The target is a DUF2218 domain-containing protein from Alphaproteobacteria.

Target sequence: MLKFSADVQTTSASKYLQQLCKHFAHKVTVDYTPEEARVQFPPGRCLMLADTETLRFHCQADNEKAMPVIKDIIERHLVKFAWREELTFQWVNEIPAEAEEILLSPAFMTAPESNDQKEGAGEQAH

Starting nanobody, numbered sequentially along the chain: QVQLQESGGGLVQAGGSLRLSCAASGTTGPIVDMGWYRQAPGKERELVAGIYSTGSTYYADSVKGRFTISRDNAKNTVYLQMNSLKPEDTAVYYCAVTLALDEDGFKYRDYWGQGTQVTVSS

Structure prediction before any mutation:
């Protein structure tokens, strides 16, 4: 529904990506490597990409109210992990075509391997 | 119980200014976001501006450069300064506050004001 992105300049991108994912995995479905993460937030999705200079966030929110919630989750946790540096977020309402294809794919989350595959919230197509 | 008190709406000529305010009381947890939405007759409600708990702001493209959102953390109050108003800004403006219900903000609850009418005449 709503699509938005931010590029955060940092030489610690992979470190922060992994810290965020480790923390989020206690609450939501996350699939990640040191360079790429796919996160299923309750009100939307986020693709994170890390290289040596940049941590990128590409997000989809289910509705207008979900957008600020997703932005808040990302900013608040990243600022906490990045206590030694000041990070700048410049959110834009667009996503690169390559990232959008991944973010909106029906296979965004790979086959579930998480602890919740026994009884879902009501989504029984998996 | 959370209560939102809105003020500042009214009738103004094009090019004029209005300032909206919204005070949140009775909050039982951290405020994730405070903001303003608007709905014109026959249209869907749309975002106008918001401000996160970290202080970062965001705006709809249609109001960038004309509207400024700010907050007073001590009073849990958000303000919307609306300058260079156009007839197309005519709408009911709703204050919205989002509270976190858990430590990480994955659970949240929205509260909405009753709305205040802004009318911009040509």
């Amino acid at each position: 529904m709503l699509k938005f992105s931010a590029d955060v300049q940092t030489t610690s991108a992979s470190k922060y990506l992994q810290q965020l994912c480790k923390h989020f995995a206690h609450k939501v479905t996350v699939d990640y490597t040191p360079e790429e993460a796919r996160v299923q937030f309750p009100p939307g999705r986020c693709l994170m990409l890390a290289d040596t200079e940049t941590l990128r966030f590409h997000c989809q929110a289910d509705n207008e109210k979900a957008m600020p919630v997703i932005k808040d989750i990302i900013e608040r946790h990243l600022v906490k992990f990045a206590w030694r540096e000041e990070l700048t977020f410049q959110w834009v309402n667009e996503i690169p075509a390559e990232a959008e294809e991944i973010l909106l794919s029906p296979a965004f989350m790979t086959a579930p391997e998480s602890n919740d595959q026994k009884e879902g919230a009501g989504e029984q197509a998996h | 119980q959370v209560q939102l008190q809105e003020s500042g709406g009214g009738l103004v000529q094009a090019g004029g200014s209005l300032r909206l305010s919204c005070a949140a009381s009775g909050t039982t947890g951290p405020i994730v976001d405070m903001g303003w939405y608007r709905q014109a007759p026959g249209k869907e409600r749309e975002l106008v501006a918001g401000i996160y708990s970290t202080g970062s702001t965001y705006y709809a493209d249609s109001v960038k450069g004309r509207f400024t959102i700010s907050r007073d953390n001590a009073k849990n109050t958000v303000y919307l300064q609306m300058n260079s108003l156009k007839p197309e800004d005519t709408a009911v403006y709703y204050c919205a506050v989002t509270l976190a219900l858990d430590e990480d903000g994955f659970k949240y609850r929205d509260y909405w004001g009753q709305g205040t009418q802004v009318t911009v005449s040509s």

All structures and binding outcomes here come from computed models of the complex rather than from measurements.

Q: In the binder's CDR3, F106 nestles among target F24, K27, V28, F41, P42 and I73. Which way, if any, does F106→S move binding?

A: Sharply downward: predicted binding deteriorates, and no reliable pose emerges. A small, polar serine probably cannot fill this largely hydrophobic pocket. The starting design remains the running best.

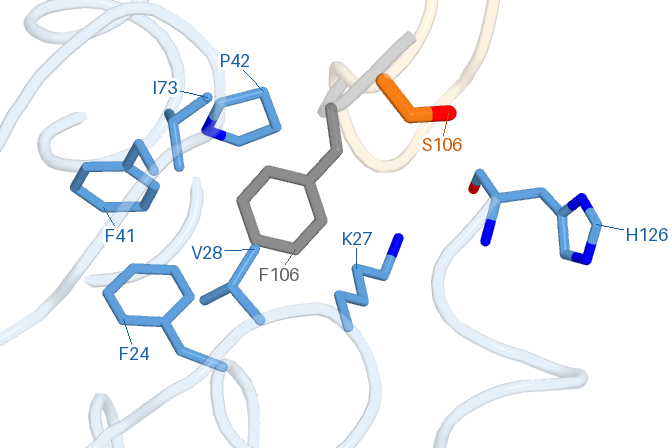
F106→S near target F24, F41 and I73, with the old side chain gray, the new one orange and target residues blue. Each close-up shows one of several predicted models, with close polar atoms joined by dashes; the text follows the consensus of the predictions, so the two can differ.

Q: Binder Y108, in CDR3, rests against target V69. Is Y108→F enhancing, neutral or detrimental for affinity?

A: Detrimental, by prediction, so tyrosine stays. Phenylalanine keeps the contact and also reaches target P43, which leaves the decline unexplained.

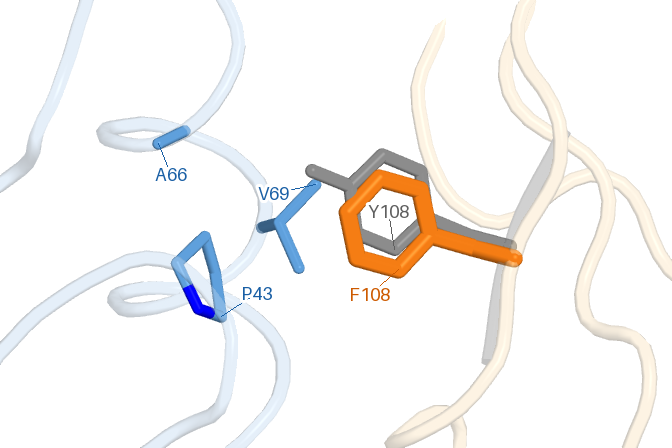
Y108→F beside target P43, A66 and V69.

Q: F106→I puts a branched side chain where the binder's ring meets the target pocket around F24 and F41. Is this a worse binder than the running best?

A: Yes, it is predicted to bind worse, and its pose is uncertain. Hydrophobicity alone seems insufficient without the ring's size and shape. F106 is retained.

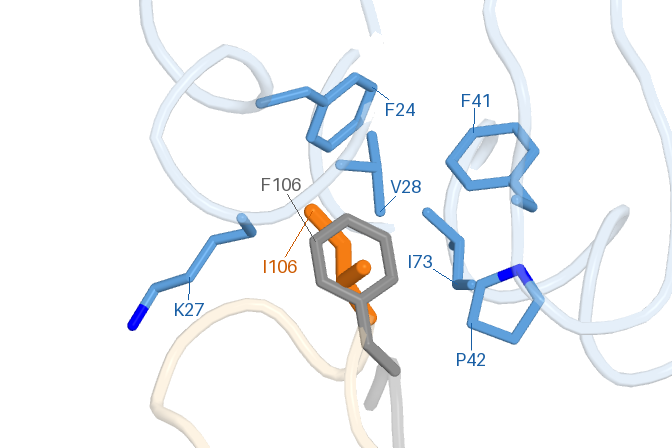
F106→I with target F24, V28, F41 and I73.

Q: Binder P30, in CDR1, has no consistent contact with the target. Does P30→H make a better or a worse binder?

A: A better binder, in the model. Histidine hydrogen-bonds to target D72 and lies against R76, although binder Y52 loses contact with target E75. The new polar link to this helix probably supplies the gain, and the edit carries forward.

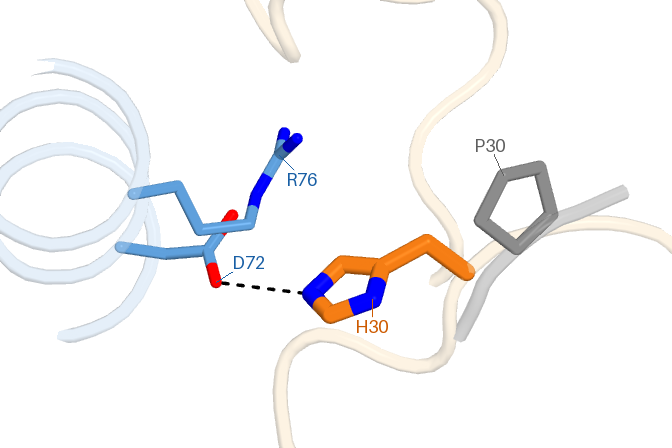
P30→H beside target D72 and R76.

Q: Binder Y58 in CDR2 leans on target M67, and T98 in CDR3 hydrogen-bonds to target K65. In which direction, if any, does binding shift with Y58→E + T98→I?

A: Upward: predicted binding improves, and both edits join the running best. E58 only grazes M67, while I98 packs against K65, perhaps suiting the lysine's hydrocarbon stem. Neither edit is tried alone, so the credit cannot be divided.

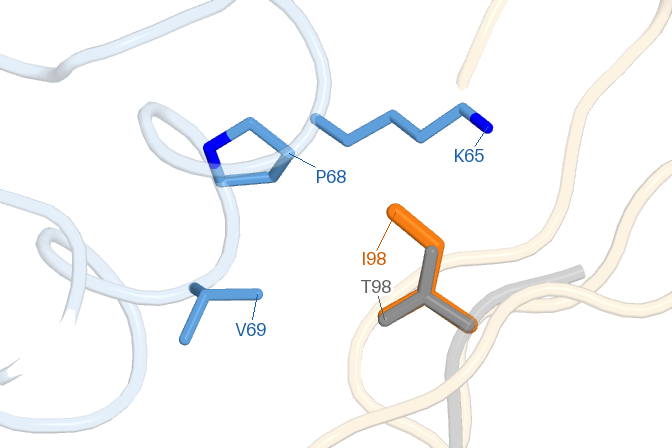
T98→I with target K65, P68 and V69.

Q: Binder D104, in CDR3, touches and hydrogen-bonds to target H23 and H77, forms a salt bridge with K27 and has a backbone hydrogen bond to R76. How would you classify D104→S?

A: Strongly detrimental to predicted affinity, so it is dropped. Only the backbone bond survives, and binder F106 loses contact with target F24. Serine probably lacks the charge and reach to hold the lysine and both histidines.

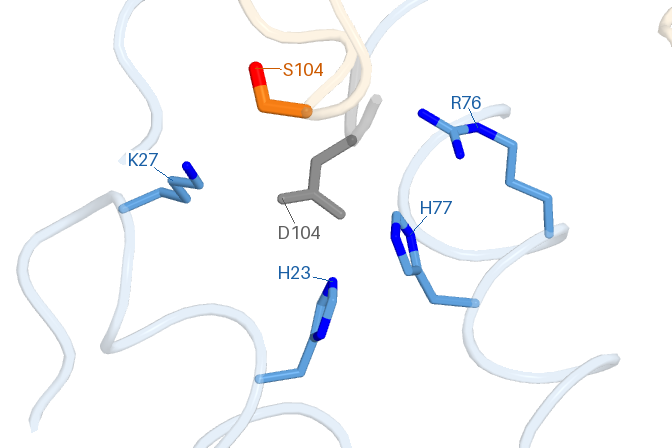
D104→S among target H23, K27, R76 and H77.

Q: Binder F106 occupies the pocket lined by target F24, F41 and I73. Does F106→V bind worse than the running best?

A: Yes, far worse by prediction, with no dependable pose. Valine is smaller than isoleucine and fares worse, consistent with a pocket that needs filling. Phenylalanine stays.

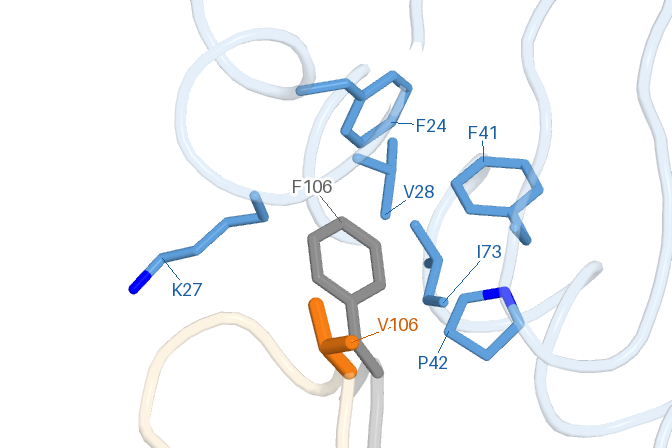
F106→V with target F24, F41, P42 and I73.

Q: Binder E103, in CDR3, has a backbone hydrogen bond to target R76. Would you expect a better or a worse binder from E103→S?

A: Neither; predicted binding stays comparable. Serine makes the same backbone bond, suggesting that the side chain matters little. The running best keeps E103.

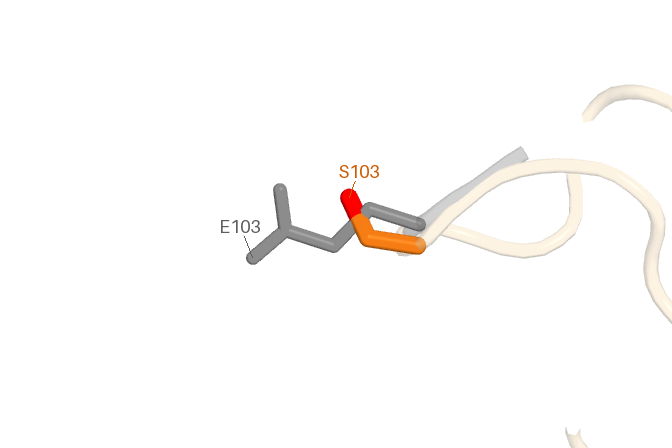
E103→S, with no target residue near enough to be drawn.

Q: Binder Y52, in CDR2, sits against target P68. What is the direction of any change in binding with Y52→T?

A: Upward: modelled binding improves, and T52 is adopted. Threonine still touches P68. Binder E58 now packs against target M67 and hydrogen-bonds to N93, while binder S53 loses its hydrogen bond to target D72. A smaller residue may let the loop settle differently.

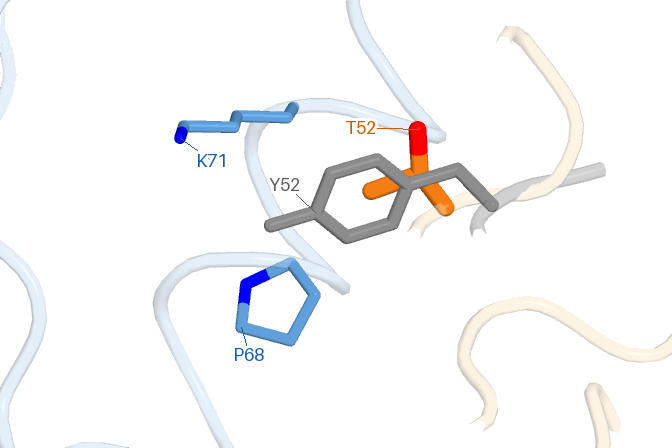
Y52→T beside target P68 and K71.

Q: Binder D110, in CDR3, lies against target K65 and forms a salt bridge with it. Does D110→S enhance affinity, harm it or leave it alone?

A: The predicted effect is neutral. Serine stays against K65 and hydrogen-bonds to it, which may offset the lost charge pairing. D110 remains in the running best.

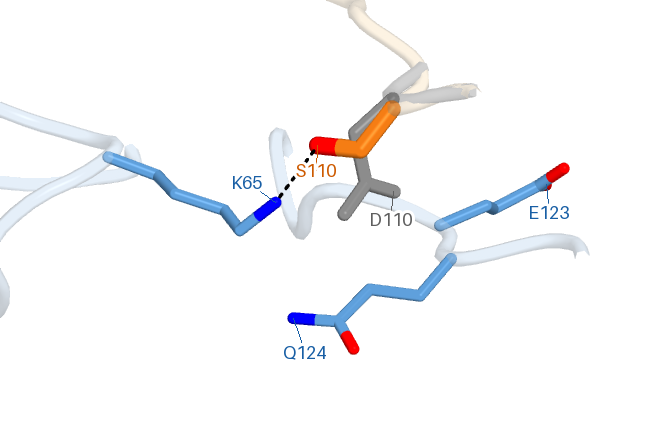
D110→S near target K65, E123 and Q124, with the old binder laid onto the new pose.

Q: Binder T54, in CDR2, touches and hydrogen-bonds to target E75. After T54→N, is the binder worse than the running best?

A: No, it is predicted to bind better, and the edit is kept. Asparagine touches E75 without the hydrogen bond, but binder T52 gains one to E75. Binder E58 adds a salt bridge with target K71, and binder D104 gains packing against target H23. The benefit thus seems indirect.

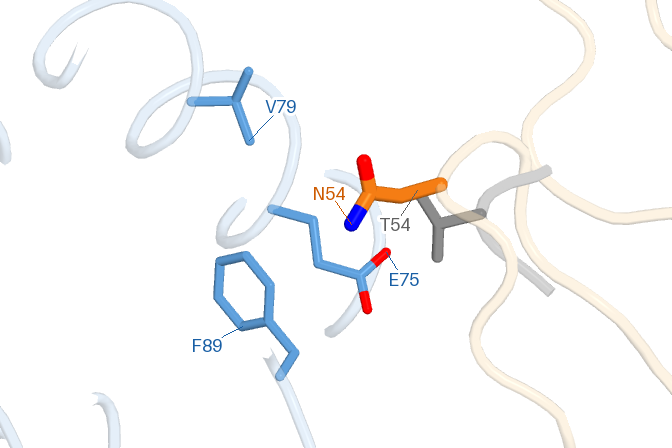
T54→N with target E75, V79 and F89.

Q: Binder H30 hydrogen-bonds to target D72 and R76 and rests on R76, while binder G105 in CDR3 just brushes target V69, I73 and R76. Is H30→I + G105→T a better or a worse binder?

A: A worse binder, as computed, so neither edit is kept. I30 retains only the packing, and T105 hydrogen-bonds to D72 and R76. Binder V32 loses contact with V69, and binder D104 loses its backbone bond to R76. Losing histidine or crowding CDR3 could be responsible; this step cannot separate them.

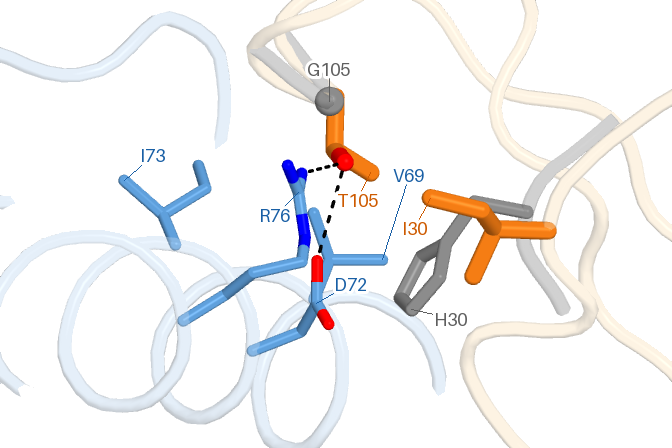
H30→I + G105→T with target V69, D72, I73 and R76.

Q: Binder T52 now hydrogen-bonds to target E75. Does binding go up, down or neither with T52→I?

A: No directional change is predicted, so T52 stays. Isoleucine contacts target P68, K71, D72 and E75, while binder N54 picks up a hydrogen bond to E75. These gains plausibly balance the lost threonine bond.

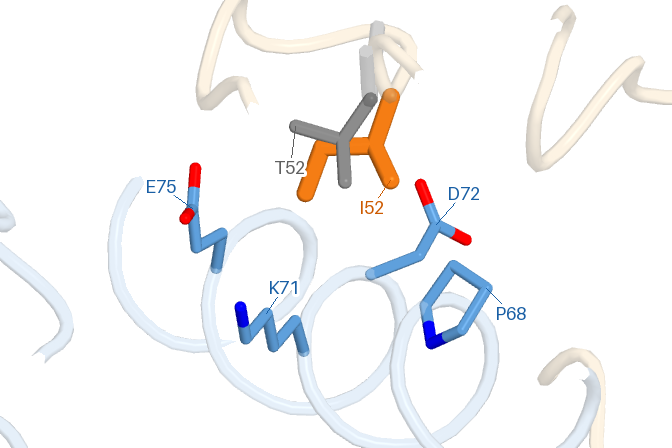
T52→I among target P68, K71, D72 and E75.

Q: Binder H30 still lies against target R76 and hydrogen-bonds to both it and D72. Is H30→L enhancing, neutral or detrimental?

A: Detrimental to computed affinity, so histidine stays. Leucine touches R76 but makes neither hydrogen bond, and binder D104 loses packing against target H23. Together with the proline and isoleucine results, this suggests that polar bonding matters more here than bulk.

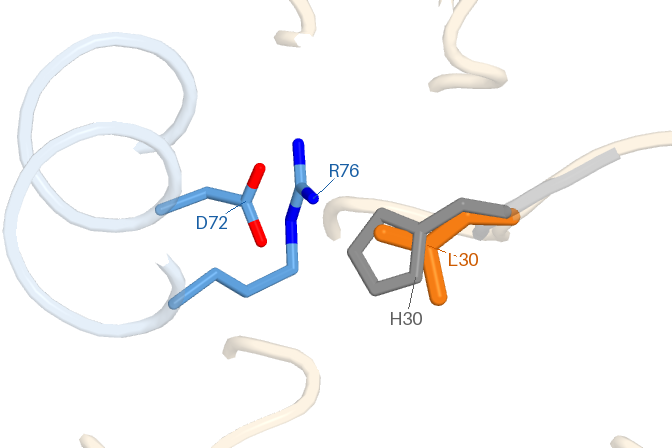
H30→L beside target D72 and R76.

Q: Binder V32 in CDR1 contacts target V69 and D72, while binder D104 engages target H23, K27, R76 and H77. Does V32→K + D104→R leave the binder worse than the running best?

A: Yes, predicted binding is far worse, and the binder cannot be placed with confidence. Arginine may repel target K27, and lysine may fit poorly in valine's space, but their separate effects are unknown. Both edits are discarded.

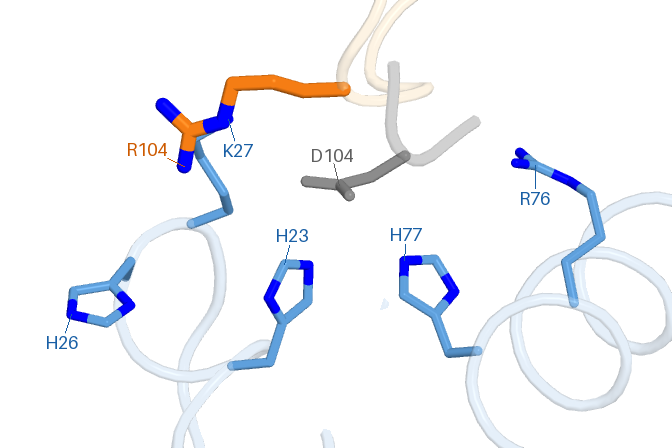
D104→R near target H23, K27, R76 and H77, with the variant laid onto the earlier design's pose.

Q: Binder S53, in CDR2, makes only glancing contact with target D72. Does S53→R give a better or a worse binder?

A: A worse binder, by prediction, so serine stays. Arginine finds no stable partner. Binder T52 and S56 lose their hydrogen bonds to target E75, and binder D104 loses packing against target H23. New hydrogen bonds from binder N54 and S56 to target E75 and K71, respectively, and contact between binder V32 and target P68 apparently fail to compensate.

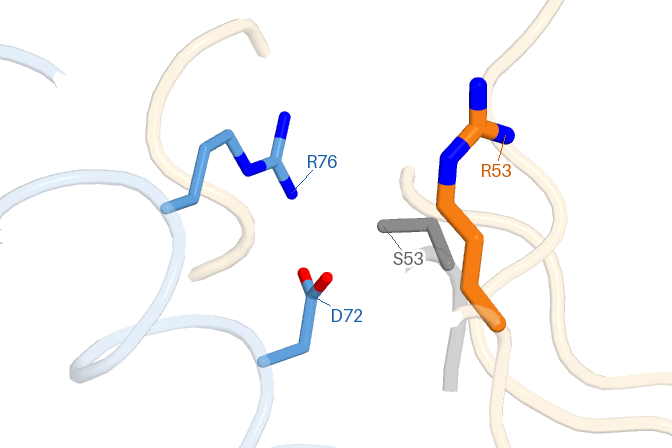
S53→R with target D72 and R76.

The best design overall carries P30→H + Y52→T + T54→N + Y58→E + T98→I. It is predicted to bind far better than the start, with a confidently modelled interface.

Final sequence: QVQLQESGGGLVQAGGSLRLSCAASGTTGHIVDMGWYRQAPGKERELVAGITSNGSTEYADSVKGRFTISRDNAKNTVYLQMNSLKPEDTAVYYCAVILALDEDGFKYRDYWGQGTQVTVSS

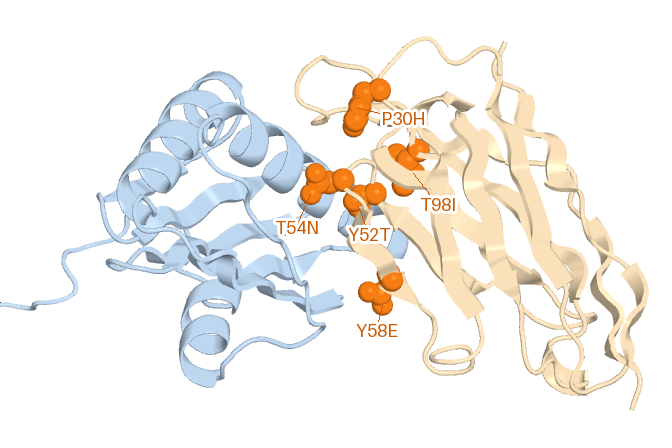
The whole final complex, with the target pale blue, the binder pale orange and side chains that differ from the start as orange spheres.

Against this target, the predictions favor two CDR3 anchors: phenylalanine at binder position 106 for the hydrophobic pocket, and aspartate at 104 for target H23, K27 and H77. They also favor a hydrogen-bonding histidine at binder position 30, facing target D72 and R76, and tyrosine over phenylalanine at 108.

In CDR2, the models prefer a residue smaller than tyrosine at 52, with threonine and isoleucine comparable, and asparagine at 54 beside target E75. Binder E58 and I98 are favored as a pair, the glutamate near target K71 and N93 and the isoleucine against target K65 and V69. Binder positions 103 and 110 each tolerate serine. The predictions argue against shrinking 106, removing the negative charge at 104, making 30 aliphatic or placing arginine at 53.